# Minibinder interface with a DUF2017 domain-containing protein

The target is a DUF2017 domain-containing protein from an Actinomycetes bacterium. Its site is mostly helical, with hydrophobic side chains set among charged and polar ones.

Target sequence: MSEPFRRVPEGISIDLPDPLRTWLAEQARAAATDAVQMEHPVHRRLLGPIDPSQDHDDPVTELQRQFGVEGSLGVLIETAHESLLSEVQAEEWIRALQLILAATAARLAITDEETLSRLSEENAEIVTTLQAGISLMIDALDA

Starting 77-residue minibinder: MPEMSREDRRKFRRALRYYVENLKLGNYPNVDEDELEEIYDTLMELKEKYPGEIERDYPEVYDQMIEAVARYRRRRR

Computed backbone of the complex, before any changes:
């Protein structure tokens, strides 16, 4: 089996099945949509205040965080079917995959080791796949 | 506004990979004590150097990484 992410002179090559690429783009879109809905668990997980004892961040920080989340998810969405990423785009993929993982954890109410251990086999596989994707992209960037 | 340097981003990625492979959500299957101490020092240095920035880019997971490393260190001491 070929490597999903591999360092090449021009950047990072991507060798993923098209269904997985489409699925990742869908997850990124869902995370972005859910994050802007203040009542959604994903909003709290992605955009909740940096200091959890506070009700909210200051308005400038809130806007910067929202743009950062939307930006990283947007890079993954726009490049999901590319065969080659620049180094900057690969960095954004790592951020996007972490945001998708956090959004998934919010939807599944994963807060600790106990709640993680109660996941169905299917949901545990989703979490493991996202974690593997992050680790493999880091390996490629650091090669 | 200070951005993480390329070198510091690489250090953070190393810590993130270590967490993902060894420490995620309290799972400690292959812990190397010397590497754990290095990862902890790295995370503390980056938190002080870039307050709030890593949490902005990696919501929730950064605190989980620090807590997981700290918890494991306490148990080993």
């Amino acid at each position: 089996m070929s490597e999903p992410f591999r360092r090449v002179p021009e950047g990072i090559s991507i060798d993923l099945p098209d269904p997985l690429r489409t699925w990742l783009a869908e997850q990124a879109r869902a995370a972005a949509t859910d994050a802007v809905q203040m009542e959604h668990p994903v909003h709290r997980r992605l955009l909740g205040p940096i200091d959890p004892s506070q009700d909210h961040d200051d308005p400038v920080t809130e806007l910067q965080r929202q743009f950062g989340v939307e930006g990283s998810l947007g890079v993954l969405i726009e490049t999901a079917h590319e065969s080659l990423l620049s180094e900057v785009q690969a960095e954004e993929w790592i951020r996007a995959l972490q945001l998708i993982l956090a959004a998934t954890a919010a939807r599944l109410a994963i807060t600790d080791e106990e709640t993680l251990s109660r996941l169905s086999e299917e949901n545990a596989e989703i979490v493991t796949t996202l974690q593997a994707g992050i680790s493999l992209m880091i390996d490629a960037l650091d090669a | 506004m200070p951005e993480m340097s390329r070198e510091d981003r690489r250090k953070f990625r190393r810590a993130l990979r270590y967490y993902v492979e060894n420490l995620k959500l309290g799972n400690y299957p292959n812990v190397d004590e010397d590497e754990l101490e290095e990862i902890y020092d790295t995370l503390m240095e980056l938190k002080e150097k870039y307050p709030g920035e890593i949490e902005r880019d990696y919501p929730e997971v950064y605190d989980q990484m620090i807590e997981a490393v700290a918890r494991y260190r306490r148990r080993r001491r």

Every structure and binding outcome here is a computational prediction, not a measurement. Each variant is built on, and compared with, the best design so far, called the incumbent. Mutations are always in the binder.

## Helix 1 and the adjoining loop

The first variant combines Leu16Ile and Lys24Glu. In the binder, Leu16 rests on target Ile138, and loop residue Lys24 grazes target Gln131. The pair is predicted to boost binding greatly and becomes the incumbent. Ile16 only brushes target Ile94, but Glu24 lies against the target's Gln98, Leu101 and Ala102, hydrogen bonding to Gln98 and, through a backbone contact, to Arg45. Removing a positive charge near that arginine may help, though neither mutation is tested alone.

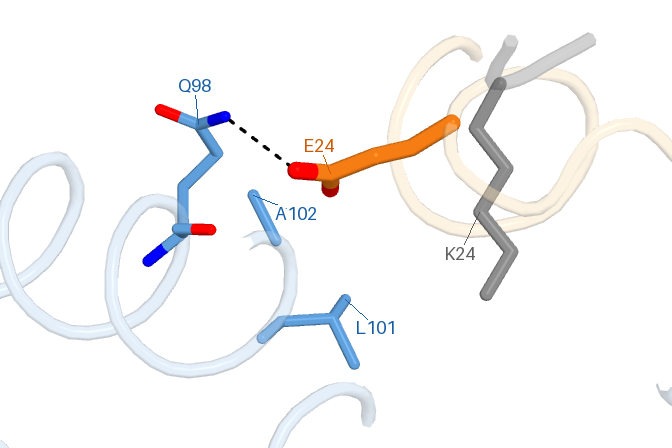
Lys24Glu beside target Gln98, Leu101 and Ala102, with the old binder laid onto the new pose (old side chain gray, new orange, target residues blue). Throughout, dashed lines are the polar contacts of just the one model drawn; a bond that most other predictions lack is treated as absent in the text.

Leu25Val shortens a loop residue nestled against target Leu101, Ile110 and Leu116, while Tyr58Gly removes a helix 3 ring that leans on target Arg95 and hydrogen bonds to its backbone. This variant is expected to be a weaker binder. Val25 reaches only Leu116 and Gly58 has no steady contact, so lost packing at either position could be responsible.

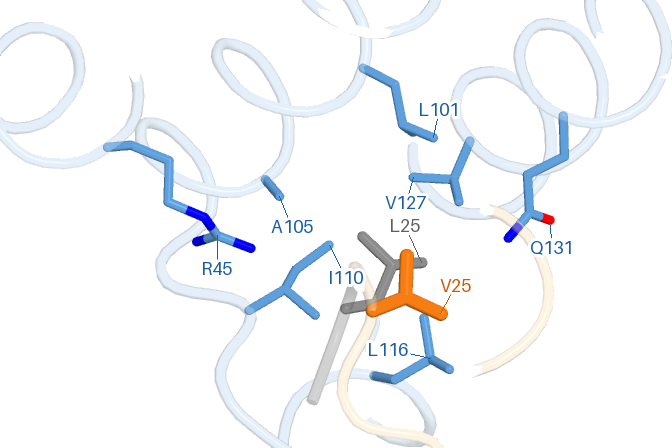
Leu25Val amid target Leu101, Ile110, Leu116 and their neighbors.

Next come Val20His and Tyr58Ser. Binder Val20 sits against target Gln98, Gln131 and Ile134, and Tyr58 against target Arg95. The mutations are predicted to destabilize the complex severely. His20 hydrogen bonds to Gln98 but leaves Gln131, Ser58 loses touch with the target, and binder Glu24 gives up its hydrogen bonds. A polar ring may fit poorly where valine sat, although the missing tyrosine could also explain the result.

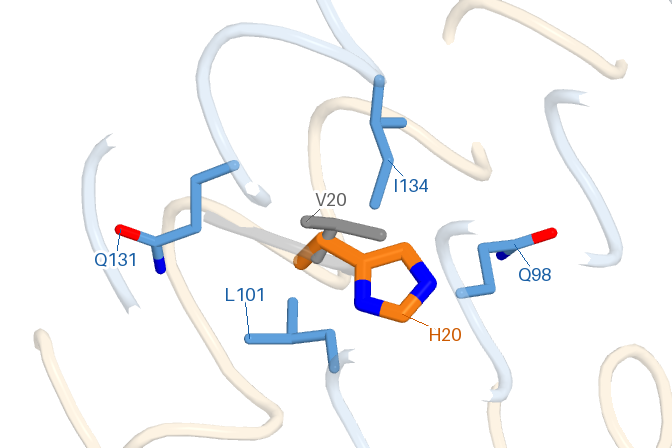
Val20His with target Gln98, Leu101, Gln131 and Ile134.

Glu21Asp trims a residue that skims target Gln131 and Ser135, and Leu25Met changes the one contacting target Leu101, Ile110 and Leu116. Predicted binding is essentially unchanged, so the incumbent stays. Asp21 remains marginal, while Met25 keeps leucine's partners and adds target Ala105. This hydrophobic patch apparently accepts either long, nonpolar side chain.

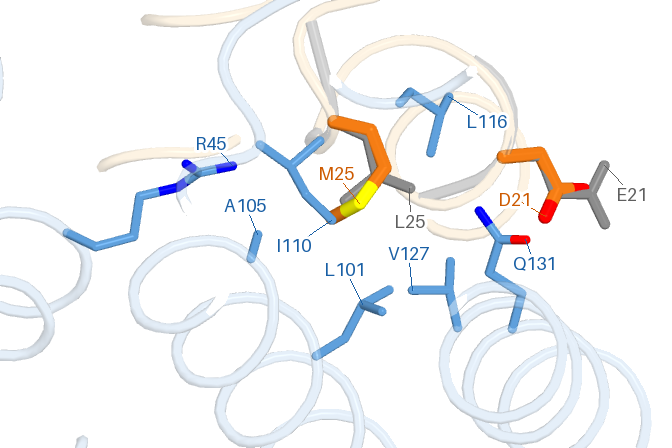
Leu25Met and Glu21Asp, with target residues including Leu101, Ala105, Ile110 and Gln131.

## The faces of helices 1 and 3

Arg13Phe is paired with Val20Ile. Binder Arg13 forms salt bridges with target Glu91 and Asp142 and lies along Ile138 and Leu141; binder Val20 touches target Gln98, Gln131 and Ile134. The combination is expected to reduce affinity sharply. The pose shifts, and Ile20 loses Gln98. Phe13 finds hydrophobic partners but cannot form salt bridges, suggesting that packing alone does not replace arginine.

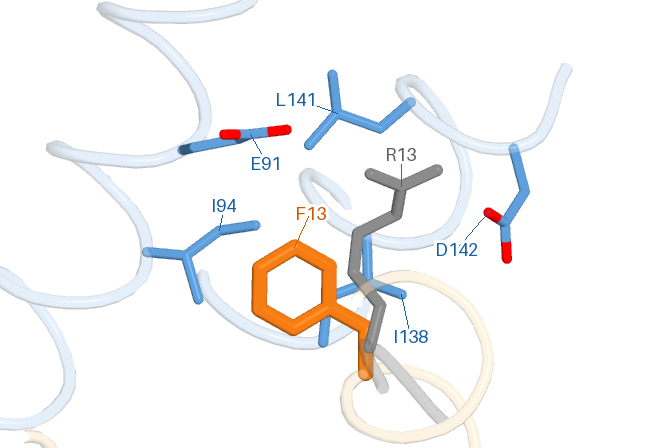
Arg13Phe among target Glu91, Ile94, Ile138, Leu141 and Asp142.

Arg13Ser removes the same bridges to target Glu91 and Asp142, and Glu24Arg reverses the charge of the residue bonded to target Arg45 and Gln98. Together they are predicted to diminish binding drastically. No reliable pose emerges, so new contacts cannot be read. Serine presumably leaves the acids unpaired, and binder Arg24 may repel target Arg45.

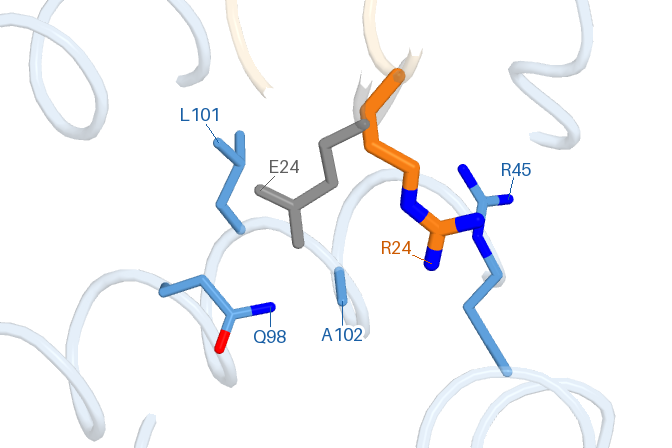
Glu24Arg near target Arg45, Gln98, Leu101 and Ala102, with the variant laid onto the earlier pose.

Tyr19Trp enlarges a helix 1 residue that hardly meets target Gln98, while Tyr58Ala removes the ring on target Arg95. A much weaker binder is expected. Trp19 stays peripheral, and Ala58 still touches Arg95 but lacks the hydrogen bond. That loss may matter, or tryptophan's bulk may disturb the binder itself.

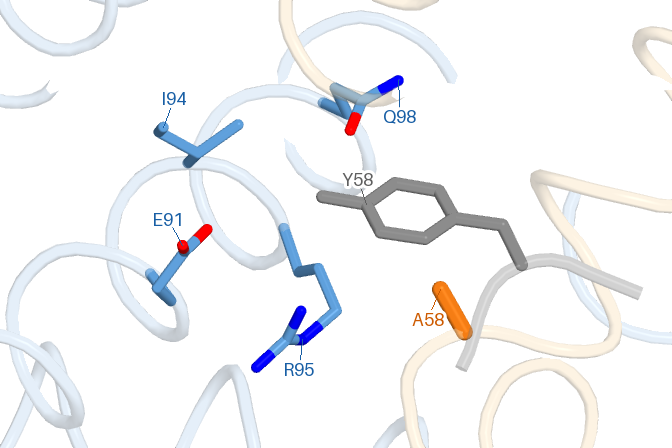
Tyr58Ala facing target Glu91, Ile94, Arg95 and Gln98.

Arg13Gln neutralizes the partner of target Glu91 and Asp142, and Glu60Pro replaces a helix 3 residue salt-bridged to target Arg95. The variant is predicted to destabilize the complex substantially. Gln13 retains only target Ile138, and Pro60 rests on target Arg65. Binder Arg9 picks up Glu91, apparently without compensating, and proline may also strain the helix.

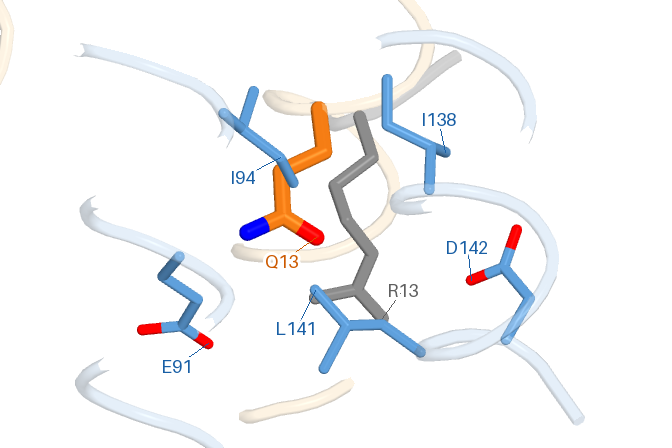
Arg13Gln with target Glu91, Ile94, Ile138, Leu141 and Asp142.

Glu24Ile and Glu60Tyr replace two acids, the first bonded to target Arg45 and Gln98, the second to target Arg95. Expected affinity stays about level, and the incumbent is retained. Ile24 keeps the backbone bond to Arg45 and the contact with target Leu101, while Tyr60 settles on target Arg65. Neither negative charge seems essential, unless the two effects cancel.

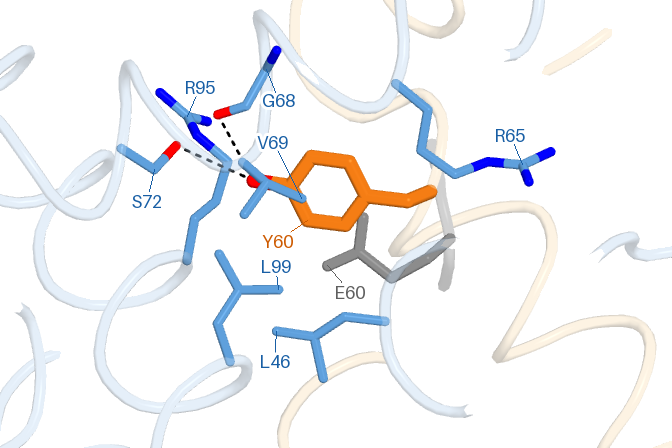
Glu60Tyr near target Leu46, Arg65 and Arg95, with the old binder laid onto the new pose.

Arg13Gly and Tyr58Ala strip back the side chains engaging target Glu91 and Asp142 on helix 1 and target Arg95 on helix 3. This is predicted to diminish binding severely. The model yields no dependable placement, plausibly because both helices lose a foothold at once.

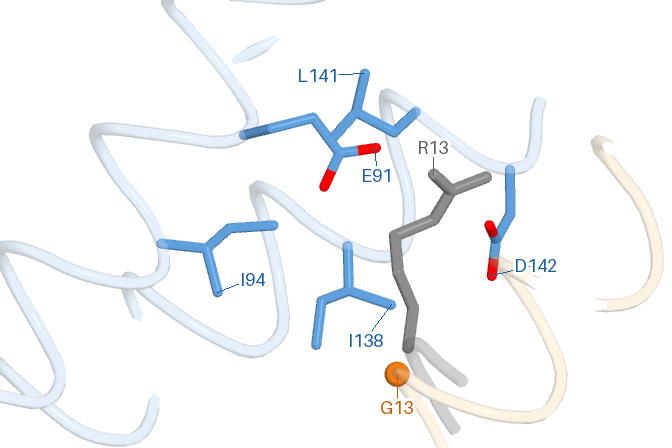
Arg13Gly near target Glu91, Ile138 and Asp142, with the variant laid onto the earlier pose.

Arg17Lys alters a residue that hydrogen bonds to target Ser135, covers Ile138 and pairs with Asp139. It comes with Pro59Asn, where the proline touches target Arg65. The complex is predicted to be about as stable as before, and neither mutation is adopted. Asn59 barely reaches Arg65. Lys17 loses the hydrogen bonds but preserves the Asp139 salt bridge, so a positive charge may suffice here.

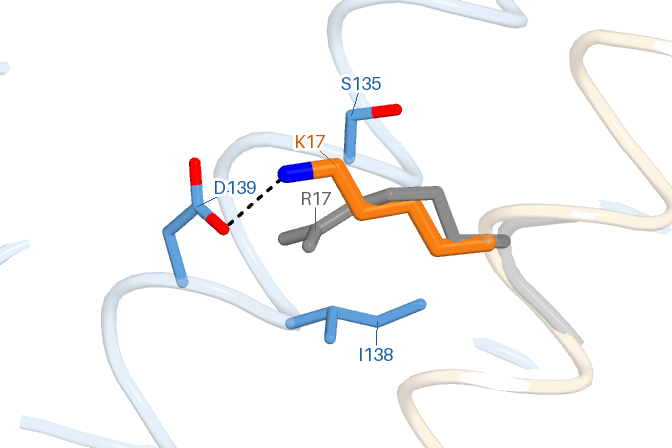
Arg17Lys beside target Ser135, Ile138 and Asp139.

Arg13Lys makes the same swap between target Glu91 and Asp142, while Asp63Glu lengthens a helix 3 residue touching target Ile50. These mutations are expected to reduce affinity markedly. Glu63 keeps its contact, but Lys13 pairs with Glu91 and misses Asp142. Arginine's broad guanidinium group can probably span both acids in a way that lysine's amine cannot.

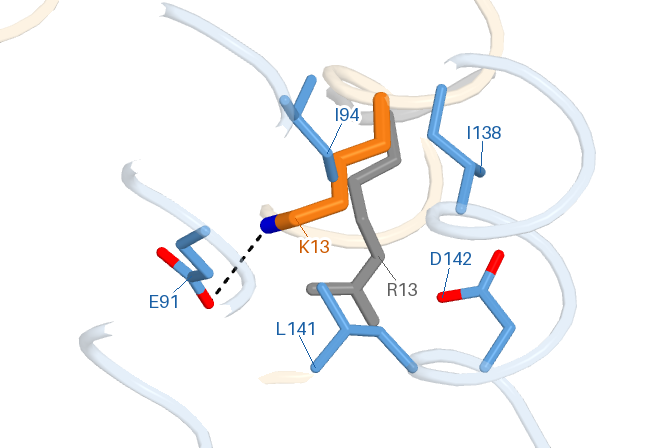
Arg13Lys among target Glu91, Ile94, Ile138, Leu141 and Asp142.

## Polar edges and loop contacts

Glu21Arg and Glu60Lys reverse two charges, one at the fringe of target Gln131 and Ser135, the other paired with target Arg95. Little change in binding is predicted, and the incumbent stands. Arg21 hydrogen bonds to Ser135, and Lys60 to the backbone of target Arg44, Arg45 and Gly48. Placing a positive charge among arginines may offset these new bonds.

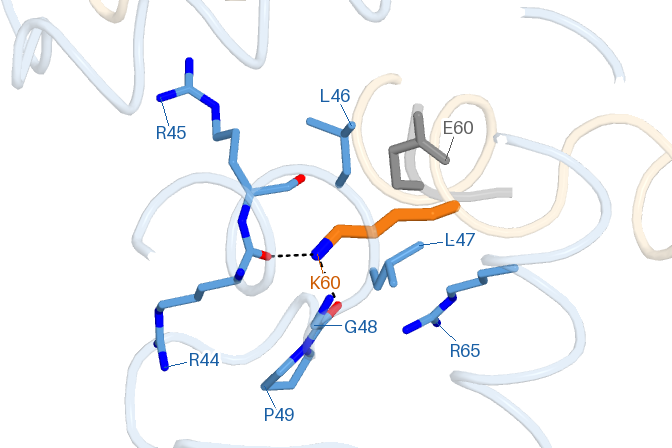
Glu60Lys alongside the target stretch from Arg44 to Pro49, and Arg65.

Glu24Thr shortens the residue bonded to target Arg45 and Gln98, and Tyr58His puts a smaller ring at target Arg95. The result is expected to be a far weaker binder. Thr24 keeps the same partners as Ile24 did, while His58 touches Arg95 without the hydrogen bond. Since the Ile24 variant held level, suspicion falls mainly on losing tyrosine.

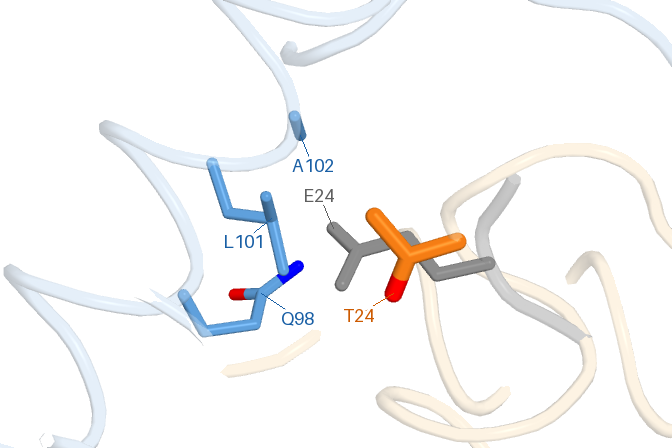
Glu24Thr with target Gln98, Leu101 and Ala102.

Leu25Ala cuts back the side chain on target Leu101, Ile110 and Leu116, and Glu60Leu removes the salt bridge to target Arg95. The pair is predicted to destabilize the complex. Ala25 merely grazes target Asp112, and Leu60 finds no lasting partner. Other variants give up that salt bridge without penalty, so the vacated hydrophobic patch is the likelier cause.

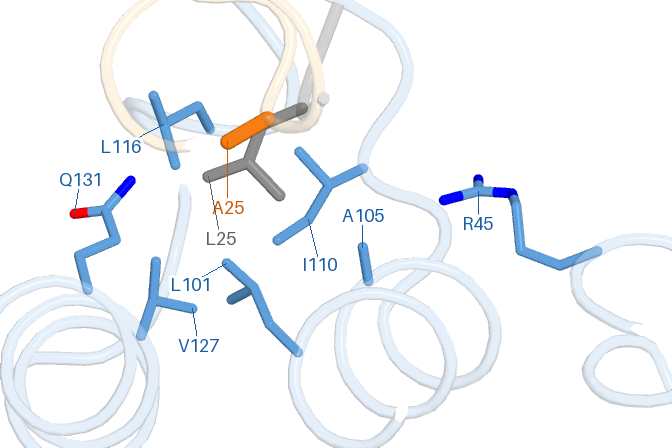
Leu25Ala amid target Leu101, Ile110, Leu116 and their neighbors.

Arg13Tyr and Arg17Ile replace the helix 1 arginines that pair with target Glu91, Asp142 and Asp139 and rest on Ile138. A steep reduction in affinity is expected. No trustworthy pose is found, probably because neither replacement complements this acidic surface.

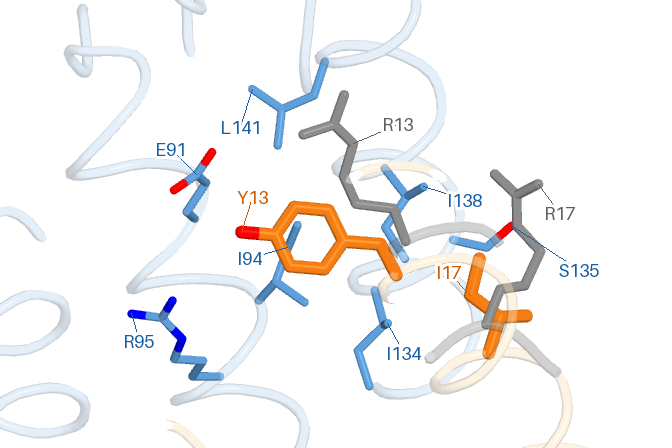
Arg13Tyr and Arg17Ile, with target residues including Glu91, Ser135, Ile138 and Leu141.

Glu21Asn and Glu60Gln turn acids into amides, at the edge of target Gln131 and Ser135 and at the bridge to target Arg95, respectively. This variant is predicted to boost binding and becomes the incumbent. Asn21 hydrogen bonds to Ser135, and Gln60 to target Arg65 and the backbone of Arg45 and Leu46. Binder Tyr58 and Gln64 also gain hydrogen bonds. A neutral amide may suit this basic region by bonding without repulsion, though the credit cannot be divided.

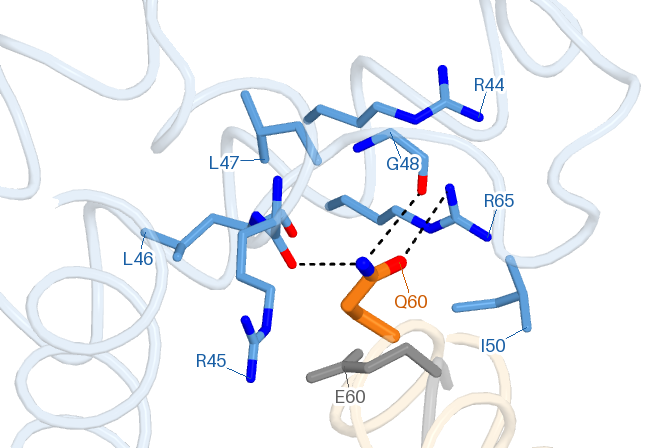
Glu60Gln near target Arg45, Leu46, Gly48 and Arg65.

On that design, Pro29Lys changes a loop residue with no steady target contact, and Val61Leu extends a helix 3 residue that just reaches target Gln98. The mutations are expected to enhance affinity and are kept. Lys29 lies against target Glu113 with a backbone hydrogen bond, and Leu61 packs against Gln98, although binder Asn21 loses its bond to target Ser135. Lysine's available backbone NH, which proline lacks, and leucine's longer reach could both contribute.

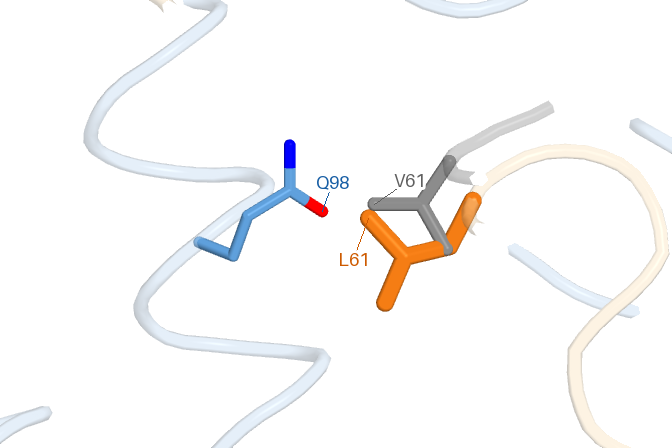
Val61Leu beside target Gln98.

## The complete interface

The best design carries Leu16Ile, Glu21Asn, Lys24Glu, Pro29Lys, Glu60Gln and Val61Leu. It has a confidently modelled interface and is expected to be a much stronger binder than the starting design.

Final sequence: MPEMSREDRRKFRRAIRYYVNNLELGNYKNVDEDELEEIYDTLMELKEKYPGEIERDYPQLYDQMIEAVARYRRRRR

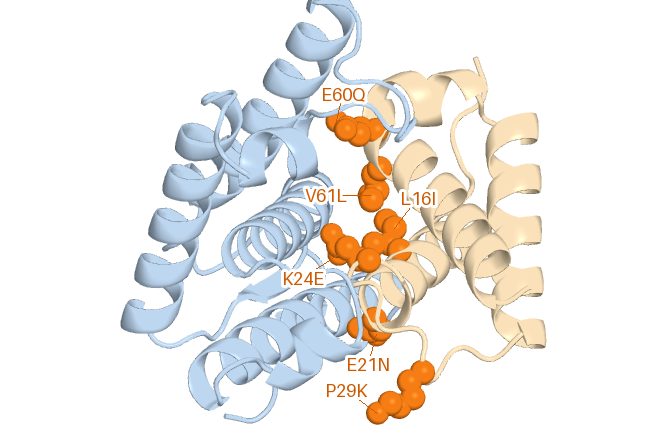
The final complex, with the target pale blue, the binder pale orange and side chains that differ from the start as orange spheres.

On binder helix 1, the predictions favor Arg13 spanning target Glu91 and Asp142, a positive residue at 17 facing target Asp139, and a compact valine at 20 against target Gln131 and Ile134. In the loop, they favor glutamate or possibly isoleucine at 24 near target Arg45, leucine or methionine at 25 for the patch around target Ile110, and Lys29 at target Glu113. On helix 3, they favor Tyr58, Gln60 bonding to the target backbone near Leu46, and Leu61 against target Gln98.

Because mutations come in pairs, these individual preferences are inferences. The predictions argue most consistently against replacing Arg13, even with lysine, or Tyr58, and also against shortening Leu25 or placing a positive charge at binder position 24.